Designing a nanobody against a Lentisphaera TPM domain

The target is a TPM domain-containing protein from Lentisphaera, possibly just one domain of it. The binding site is a mostly helical surface that mixes acidic side chains with histidines and a methionine.

Target sequence: MSFLNKEQQAQIGDAITAAELNTSGEVVLYLCKKCKGDIYEHAQEVFNKKELYKTEQRNGVLIVLSYQDHKLAVLGDEGINNVVEDGFWDDVIKHMVDQFKKDAYADALAEGIHMIGEKLKVHFPYQSDDVNELSNEILHED

Starting nanobody: QVQLQESGGGLVQPGGSLRLSCAASGTDLSKNFLGWYRQAPGKERELVASILSSGITYYAESVEGRFTISRDNVKNTLYLQMNSLKPEDTAMYYCRDYYTSSWGQGTQVTVSS

Folding the sequences together gives this model.
Amino acid sequence: MSFLNKEQQAQIGDAITAAELNTSGEVVLYLCKKCKGDIYEHAQEVFNKKELYKTEQRNGVLIVLSYQDHKLAVLGDEGINNVVEDGFWDDVIKHMVDQFKKDAYADALAEGIHMIGEKLKVHFPYQSDDVNELSNEILHED
Amino acid sequence: QVQLQESGGGLVQPGGSLRLSCAASGTDLSKNFLGWYRQAPGKERELVASILSSGITYYAESVEGRFTISRDNVKNTLYLQMNSLKPEDTAMYYCRDYYTSSWGQGTQVTVSS
Repeated sequence: MSFLNKEQQAQIGDAITAAELNTSGEVVLYLCKKCKGDIYEHAQEVFNKKELYKTEQRNGVLIVLSYQDHKLAVLGDEGINNVVEDGFWDDVIKHMVDQFKKDAYADALAEGIHMIGEKLKVHFPYQSDDVNELSNEILHED
Repeated sequence: QVQLQESGGGLVQPGGSLRLSCAASGTDLSKNFLGWYRQAPGKERELVASILSSGITYYAESVEGRFTISRDNVKNTLYLQMNSLKPEDTAMYYCRDYYTSSWGQGTQVTVSS
């Protein structure tokens, strides 16, 4: 059954919409049940399969949560990686993991998404001729 | 049921200050993810300031250094201290609780000479 109920899906969708406001960057959440092997290898596979590298400024960010085995990855594309400070992704992950320990998964994801969105807004502010290439979707493993 | 009520808006001259309040019932703001938004006529609602459960804060570039978001956990109230106000800050201001996806009804801030 769904890891997130309808209210939690709406909460996360709203967080993604807010995070992508005023930035050309994109934030995608991918939920899967279990991850065989390394979560970052899986995240790279998802990133490639879903063609998330197709942003003009290479500023897509993927969050993968494997919720039954409690694995989390945050993977940024080259554009955002070149501009964030060392430790930024670790800070986002730590923030979310600290809340996961309180069994507050949707809240934790919403805050992590917001942290990413604020960083994207600083480095990739939306301009009047920018095109938003991705929709505000939560992606689920089939 | 969650209810958020903004107050503290009004008419003020450029350079003036206002402190907006958002009182909550039906939720405990002490560790929620909260924000202040504003909407000027004919414009989309924009994020002004936010505060995470941990206390980390973010500000729109246009207000950084002039506005301060804070909360009082005893009074269950979110604040926005607005200093050095400019005509461009004129808008309806809304508080939002991201955890409950709740909005207040808004309080008008008007900055004019």

Residues are numbered sequentially along each chain, without an antibody numbering scheme. All structures and binding effects here are computed, and only experiments could confirm them. Each round makes a substitution in the current lead, beginning with the starting nanobody.

Q: Is F33→K, in CDR1, predicted to raise binding?

A: No, it is predicted to lower it sharply. The binder's F33 rests against target E111 and H114, whereas the lysine variant has no reliable pose. A positive charge near a glutamate looks attractive, but a flexible chain probably cannot replace the ring's flat, nonpolar surface.

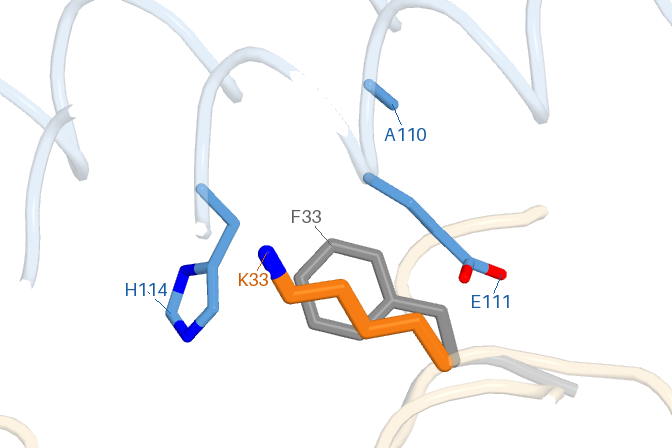
F33→K overlaid on the earlier pose near target A110, E111 and H114, with the old side chain gray, the new one orange and target residues blue. In every panel, a dashed line is a polar contact in that particular model; some don't hold up in repeat predictions, and the text doesn't count them.

Q: Should Y58→G, in CDR2, give tighter, looser or the same binding?

A: Much looser, by prediction. The binder's Y58 lies across target H114, M115 and E118, and with glycine the complex cannot be placed with confidence. Removing the side chain likely costs a broad contact and makes the backbone more flexible.

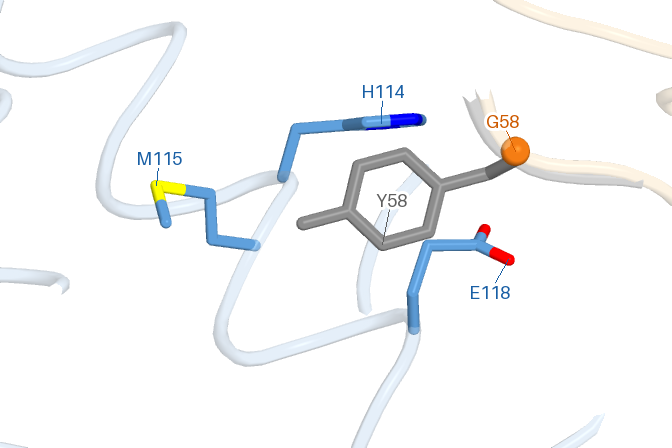
Y58→G overlaid on the earlier pose near target H114, M115 and E118.

Q: Is R96→T, in CDR3, a predicted gain, a loss or neutral?

A: A predicted gain, and the variant becomes the current lead. The binder's R96 forms a salt bridge with target D14, while threonine makes no lasting contact with the target. The contacts do not explain the improvement. Possibly the salt bridge does not repay the cost of desolvating and immobilizing a long, charged side chain.

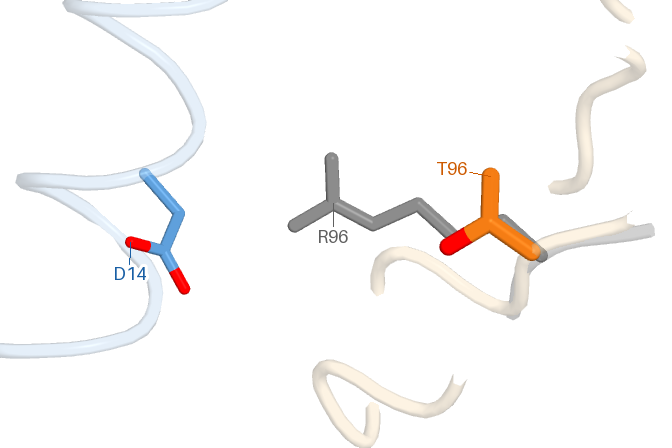
R96→T shown with target D14.

Q: What is the expected outcome of F33→D relative to the current lead?

A: Binding is likely to be severely impaired. The binder's F33 now touches target A110 as well as E111 and H114, but aspartate leaves the pose uncertain. With either charge faring badly here, loss of the nonpolar ring is the plausible common cause. Repulsion from E111 may add to it.

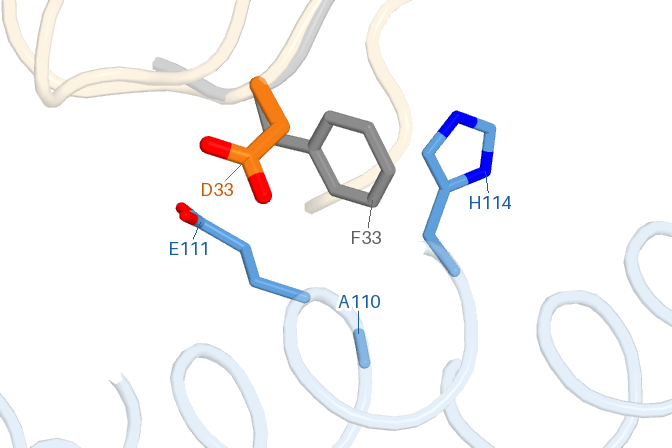
F33→D overlaid on the earlier pose near target A110, E111 and H114.

Q: Does S50→D, in CDR2, raise modelled binding?

A: No, modelled binding falls steeply. The binder's S50 sits against target H114 and hydrogen-bonds to it, and no dependable pose emerges with aspartate. Although aspartate can pair with histidine, it is larger than serine and brings a charge toward an acidic surface, so it may fit poorly.

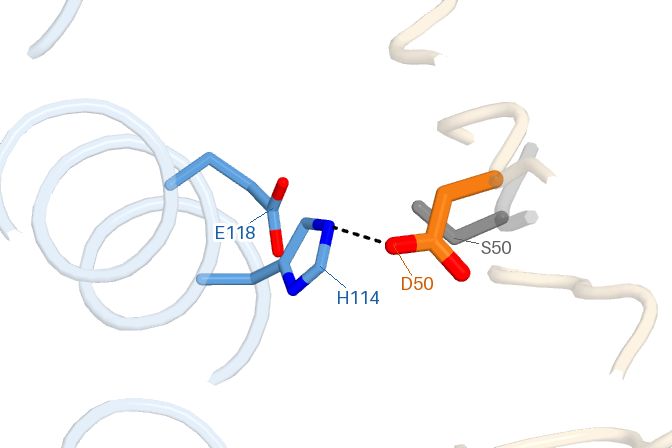
S50→D shown with target H114 and E118.

Q: Is the prediction for Y99→F, in CDR3, tighter, looser or unchanged?

A: Tighter in the prediction, so F99 joins T96 in the current lead. The binder's Y99 hydrogen-bonds to target Q99 and E111 and leans on D107 and E111. Phenylalanine gives up the hydrogen bonds but keeps the ring contacts. The ring seems to do the useful work, while the hydroxyl may gain less from the target than it loses by leaving water.

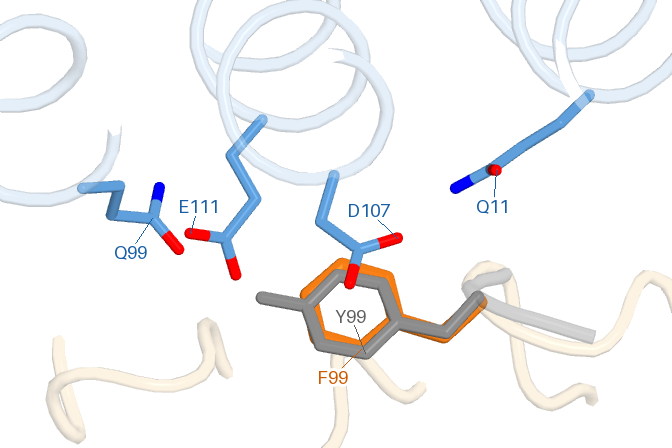
Y99→F shown with target Q11, Q99, D107 and E111.

Q: Does S54→T, in CDR2, count as a computed gain, a loss or neutral?

A: A computed gain, and T54 is carried forward with T96 and F99. The binder's S54 only grazes target H95, whereas threonine settles against it. The added methyl group plausibly fills a small gap. Meanwhile the binder's L52 loses its own contact with H95, suggesting a local rearrangement.

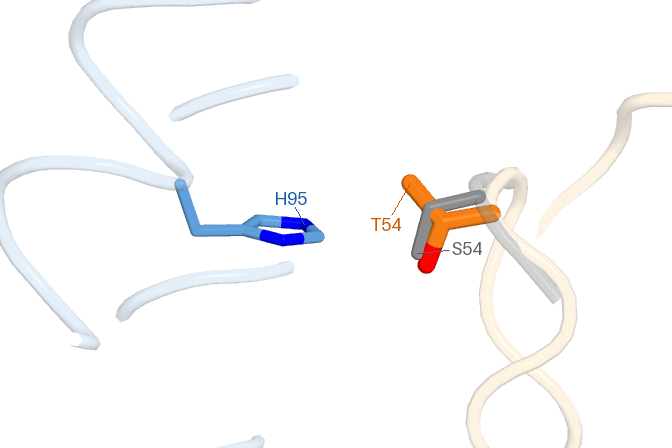
S54→T shown with target H95.

Q: How is F33→Y expected to compare with the current lead?

A: Binding is likely to be far weaker. Tyrosine retains the ring that meets target A110, E111 and H114, yet the variant finds no convincing pose. There may be no room or suitable partner for the hydroxyl. Taken with lysine and aspartate, this points to a snug site that prefers a nonpolar side chain.

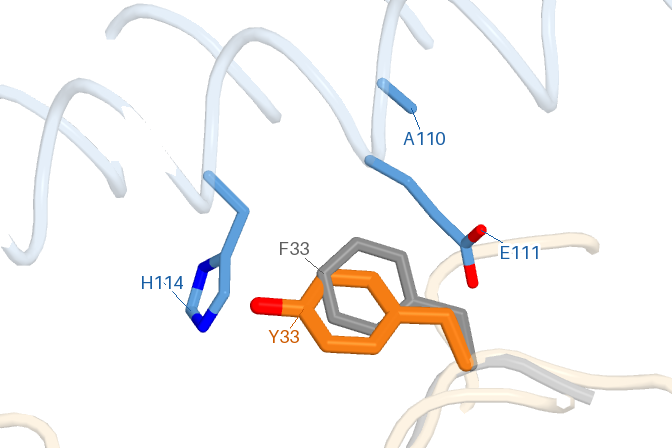
F33→Y overlaid on the earlier pose near target A110, E111 and H114.

Q: Is F99→Y predicted to raise binding?

A: No, it is predicted to lower it, and the lead keeps F99. Both rings contact target D107 and E111, and tyrosine also regains a hydrogen bond to E111. The preference for phenylalanine therefore holds with T54 present. An extra hydrogen bond need not mean a better interface.

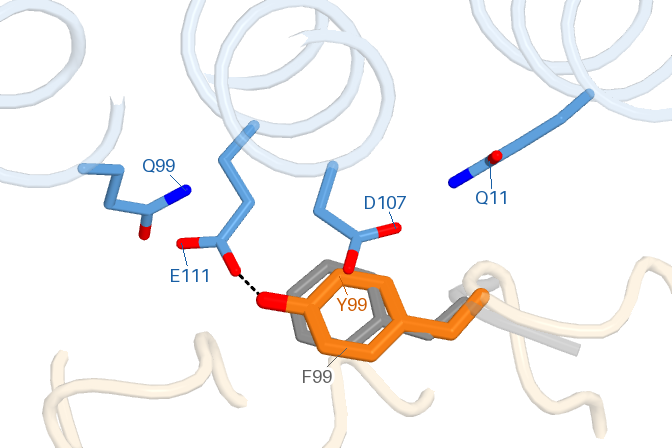
F99→Y shown with target Q11, Q99, D107 and E111.

Q: Should T54→Q give tighter, looser or the same binding?

A: Far looser, as modelled. The binder's T54 nestles against target H95, while the glutamine variant cannot be positioned reliably. Threonine's advantage over serine probably comes from compact bulk near the backbone, which a longer, flexible side chain does not reproduce.

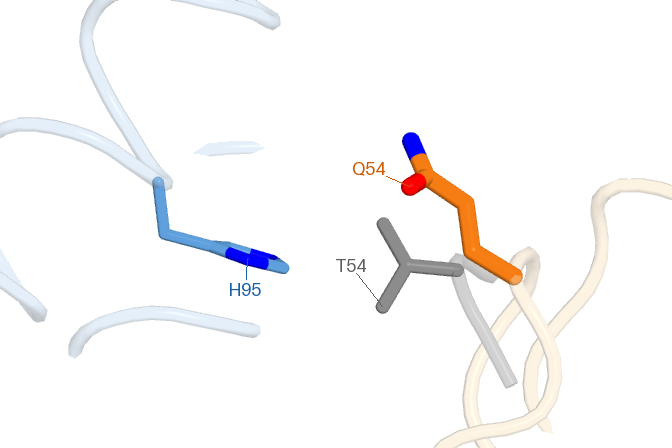
T54→Q overlaid on the earlier pose near target H95.

Q: Is T54→Y a predicted gain, a loss or neutral?

A: A large predicted loss. Tyrosine could in principle stack on target H95, where threonine sits, but no trustworthy pose results. The series of serine, threonine, glutamine and tyrosine suggests room for an added methyl group and little more.

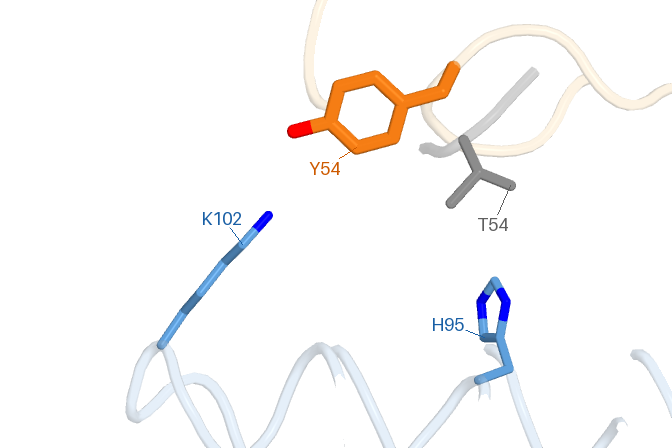
T54→Y overlaid on the earlier pose near target H95 and K102.

Q: What is the expected outcome of S50→Y against the current lead?

A: Binding is likely to be greatly impaired. The binder's serine fits against target H114 with a hydrogen bond, and tyrosine leaves the arrangement unresolved. Its hydroxyl lies much farther from the backbone, on a ring that probably crowds the site. Like aspartate, it suggests that this position needs to stay small.

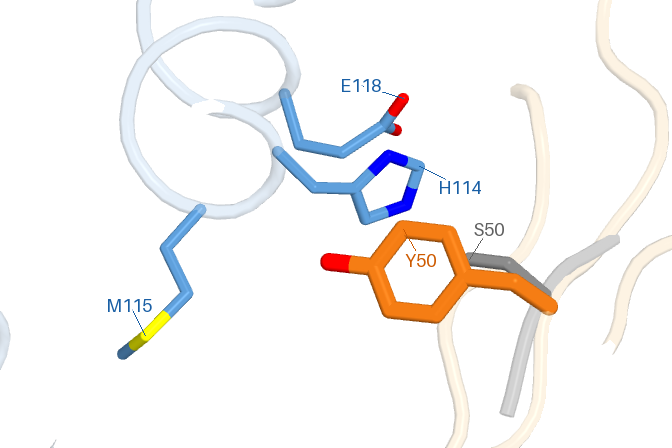
S50→Y overlaid on the earlier pose near target H114, M115 and E118.

Q: Does Y98→N, in CDR3, raise computed binding?

A: No, computed binding drops sharply. The binder's Y98 only brushes target Q11, A18 and H114, yet asparagine yields no reliable pose. Such light contacts do not account for so large an effect. The ring may instead help to shape CDR3 or support neighboring binder residues.

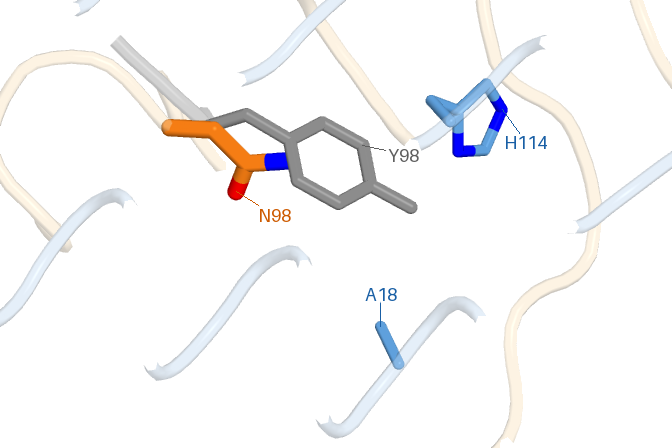
Y98→N shown with target A18 and H114.

Q: Is the prediction for S53→K, in CDR2, tighter, looser or unchanged?

A: Much looser, by prediction. The binder's S53 hydrogen-bonds to target E111 through both its backbone and its side chain. Lysine keeps only the backbone bond and forms no salt bridge in return. A short, well-placed hydroxyl appears to serve this glutamate better than a long chain of opposite charge.

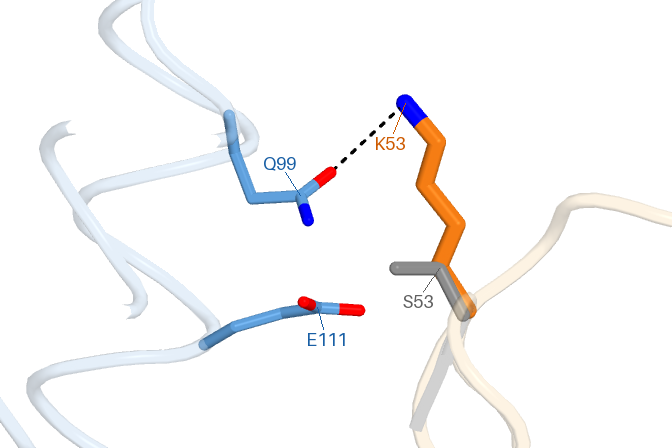
S53→K shown with target Q99 and E111.

Q: Does L52→I, in CDR2, count as a modelled gain, a loss or neutral?

A: A large modelled loss. The binder's L52 lies against target E111 and M115, and the isoleucine variant has no well-defined pose. The two side chains match in size and are both hydrophobic, so shape is the likely issue. Branching next to the backbone may disturb the fit or the loop itself.

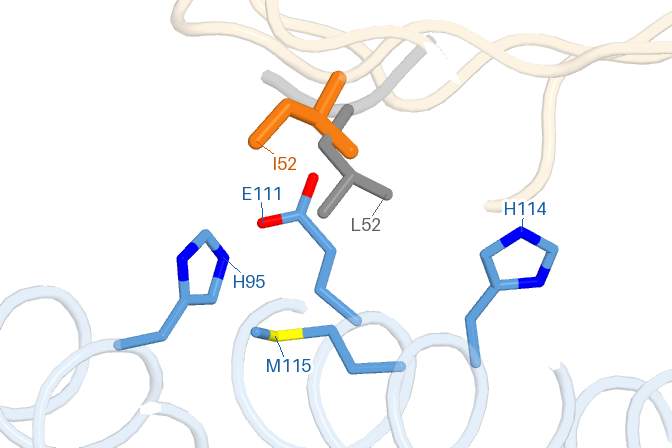
L52→I overlaid on the earlier pose near target H95, E111, H114 and M115.

Q: How is S53→F expected to compare with the current lead?

A: Binding is likely to be much weaker. Phenylalanine cannot make the serine's side-chain hydrogen bond to target E111, and the pose becomes uncertain. Both lysine and phenylalanine remove the hydroxyl and add bulk, so either change could be responsible.

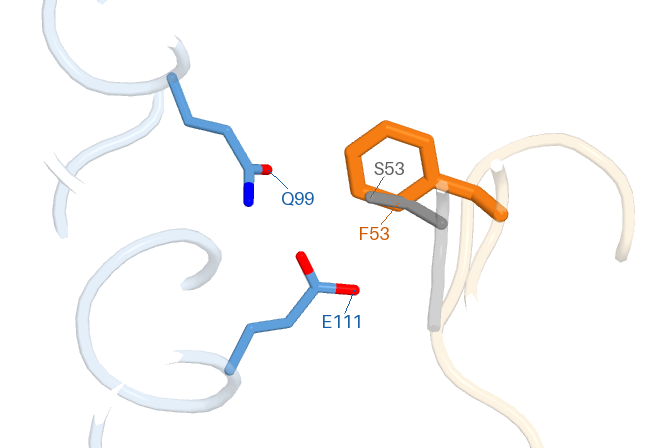
S53→F overlaid on the earlier pose near target Q99 and E111.

The best design overall carries S54→T/R96→T/Y99→F. It is predicted to bind far better than the starting nanobody, although confidence in its modelled interface is only moderate.

Final nanobody: QVQLQESGGGLVQPGGSLRLSCAASGTDLSKNFLGWYRQAPGKERELVASILSTGITYYAESVEGRFTISRDNVKNTLYLQMNSLKPEDTAMYYCTDYFTSSWGQGTQVTVSS

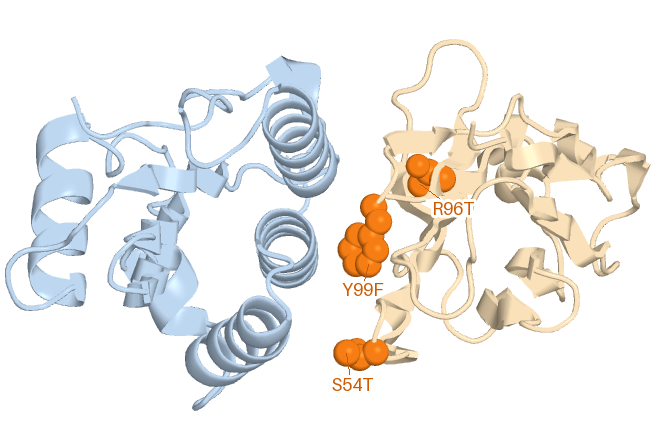
The whole final complex, with the target pale blue, the binder pale orange and the side chains that differ from the start as orange spheres.

The predictions favor a binder that fits closely around target E111, H114 and M115. Nonpolar and aromatic side chains supply much of that fit: the binder's F33 against target A110, E111 and H114, its L52 against E111 and M115, its Y58 across H114, M115 and E118, and its F99 against D107 and E111. Small hydroxyl-bearing residues complete it, with the binder's S50 hydrogen-bonding to target H114, its S53 hydrogen-bonding to E111, and its T54 resting on H95. In CDR3, the models also favor keeping Y98 and prefer threonine at 96 to an arginine paired with target D14.

The predictions argue against charges at binder positions 33, 50 and 53, long or bulky side chains at 50, 53 and 54, a ring hydroxyl at 33 or 99, isoleucine at 52, and loss of the ring at 58 or 98. Despite its acidic residues, this site appears to reward precise shape more than added charge or extra hydrogen bonds.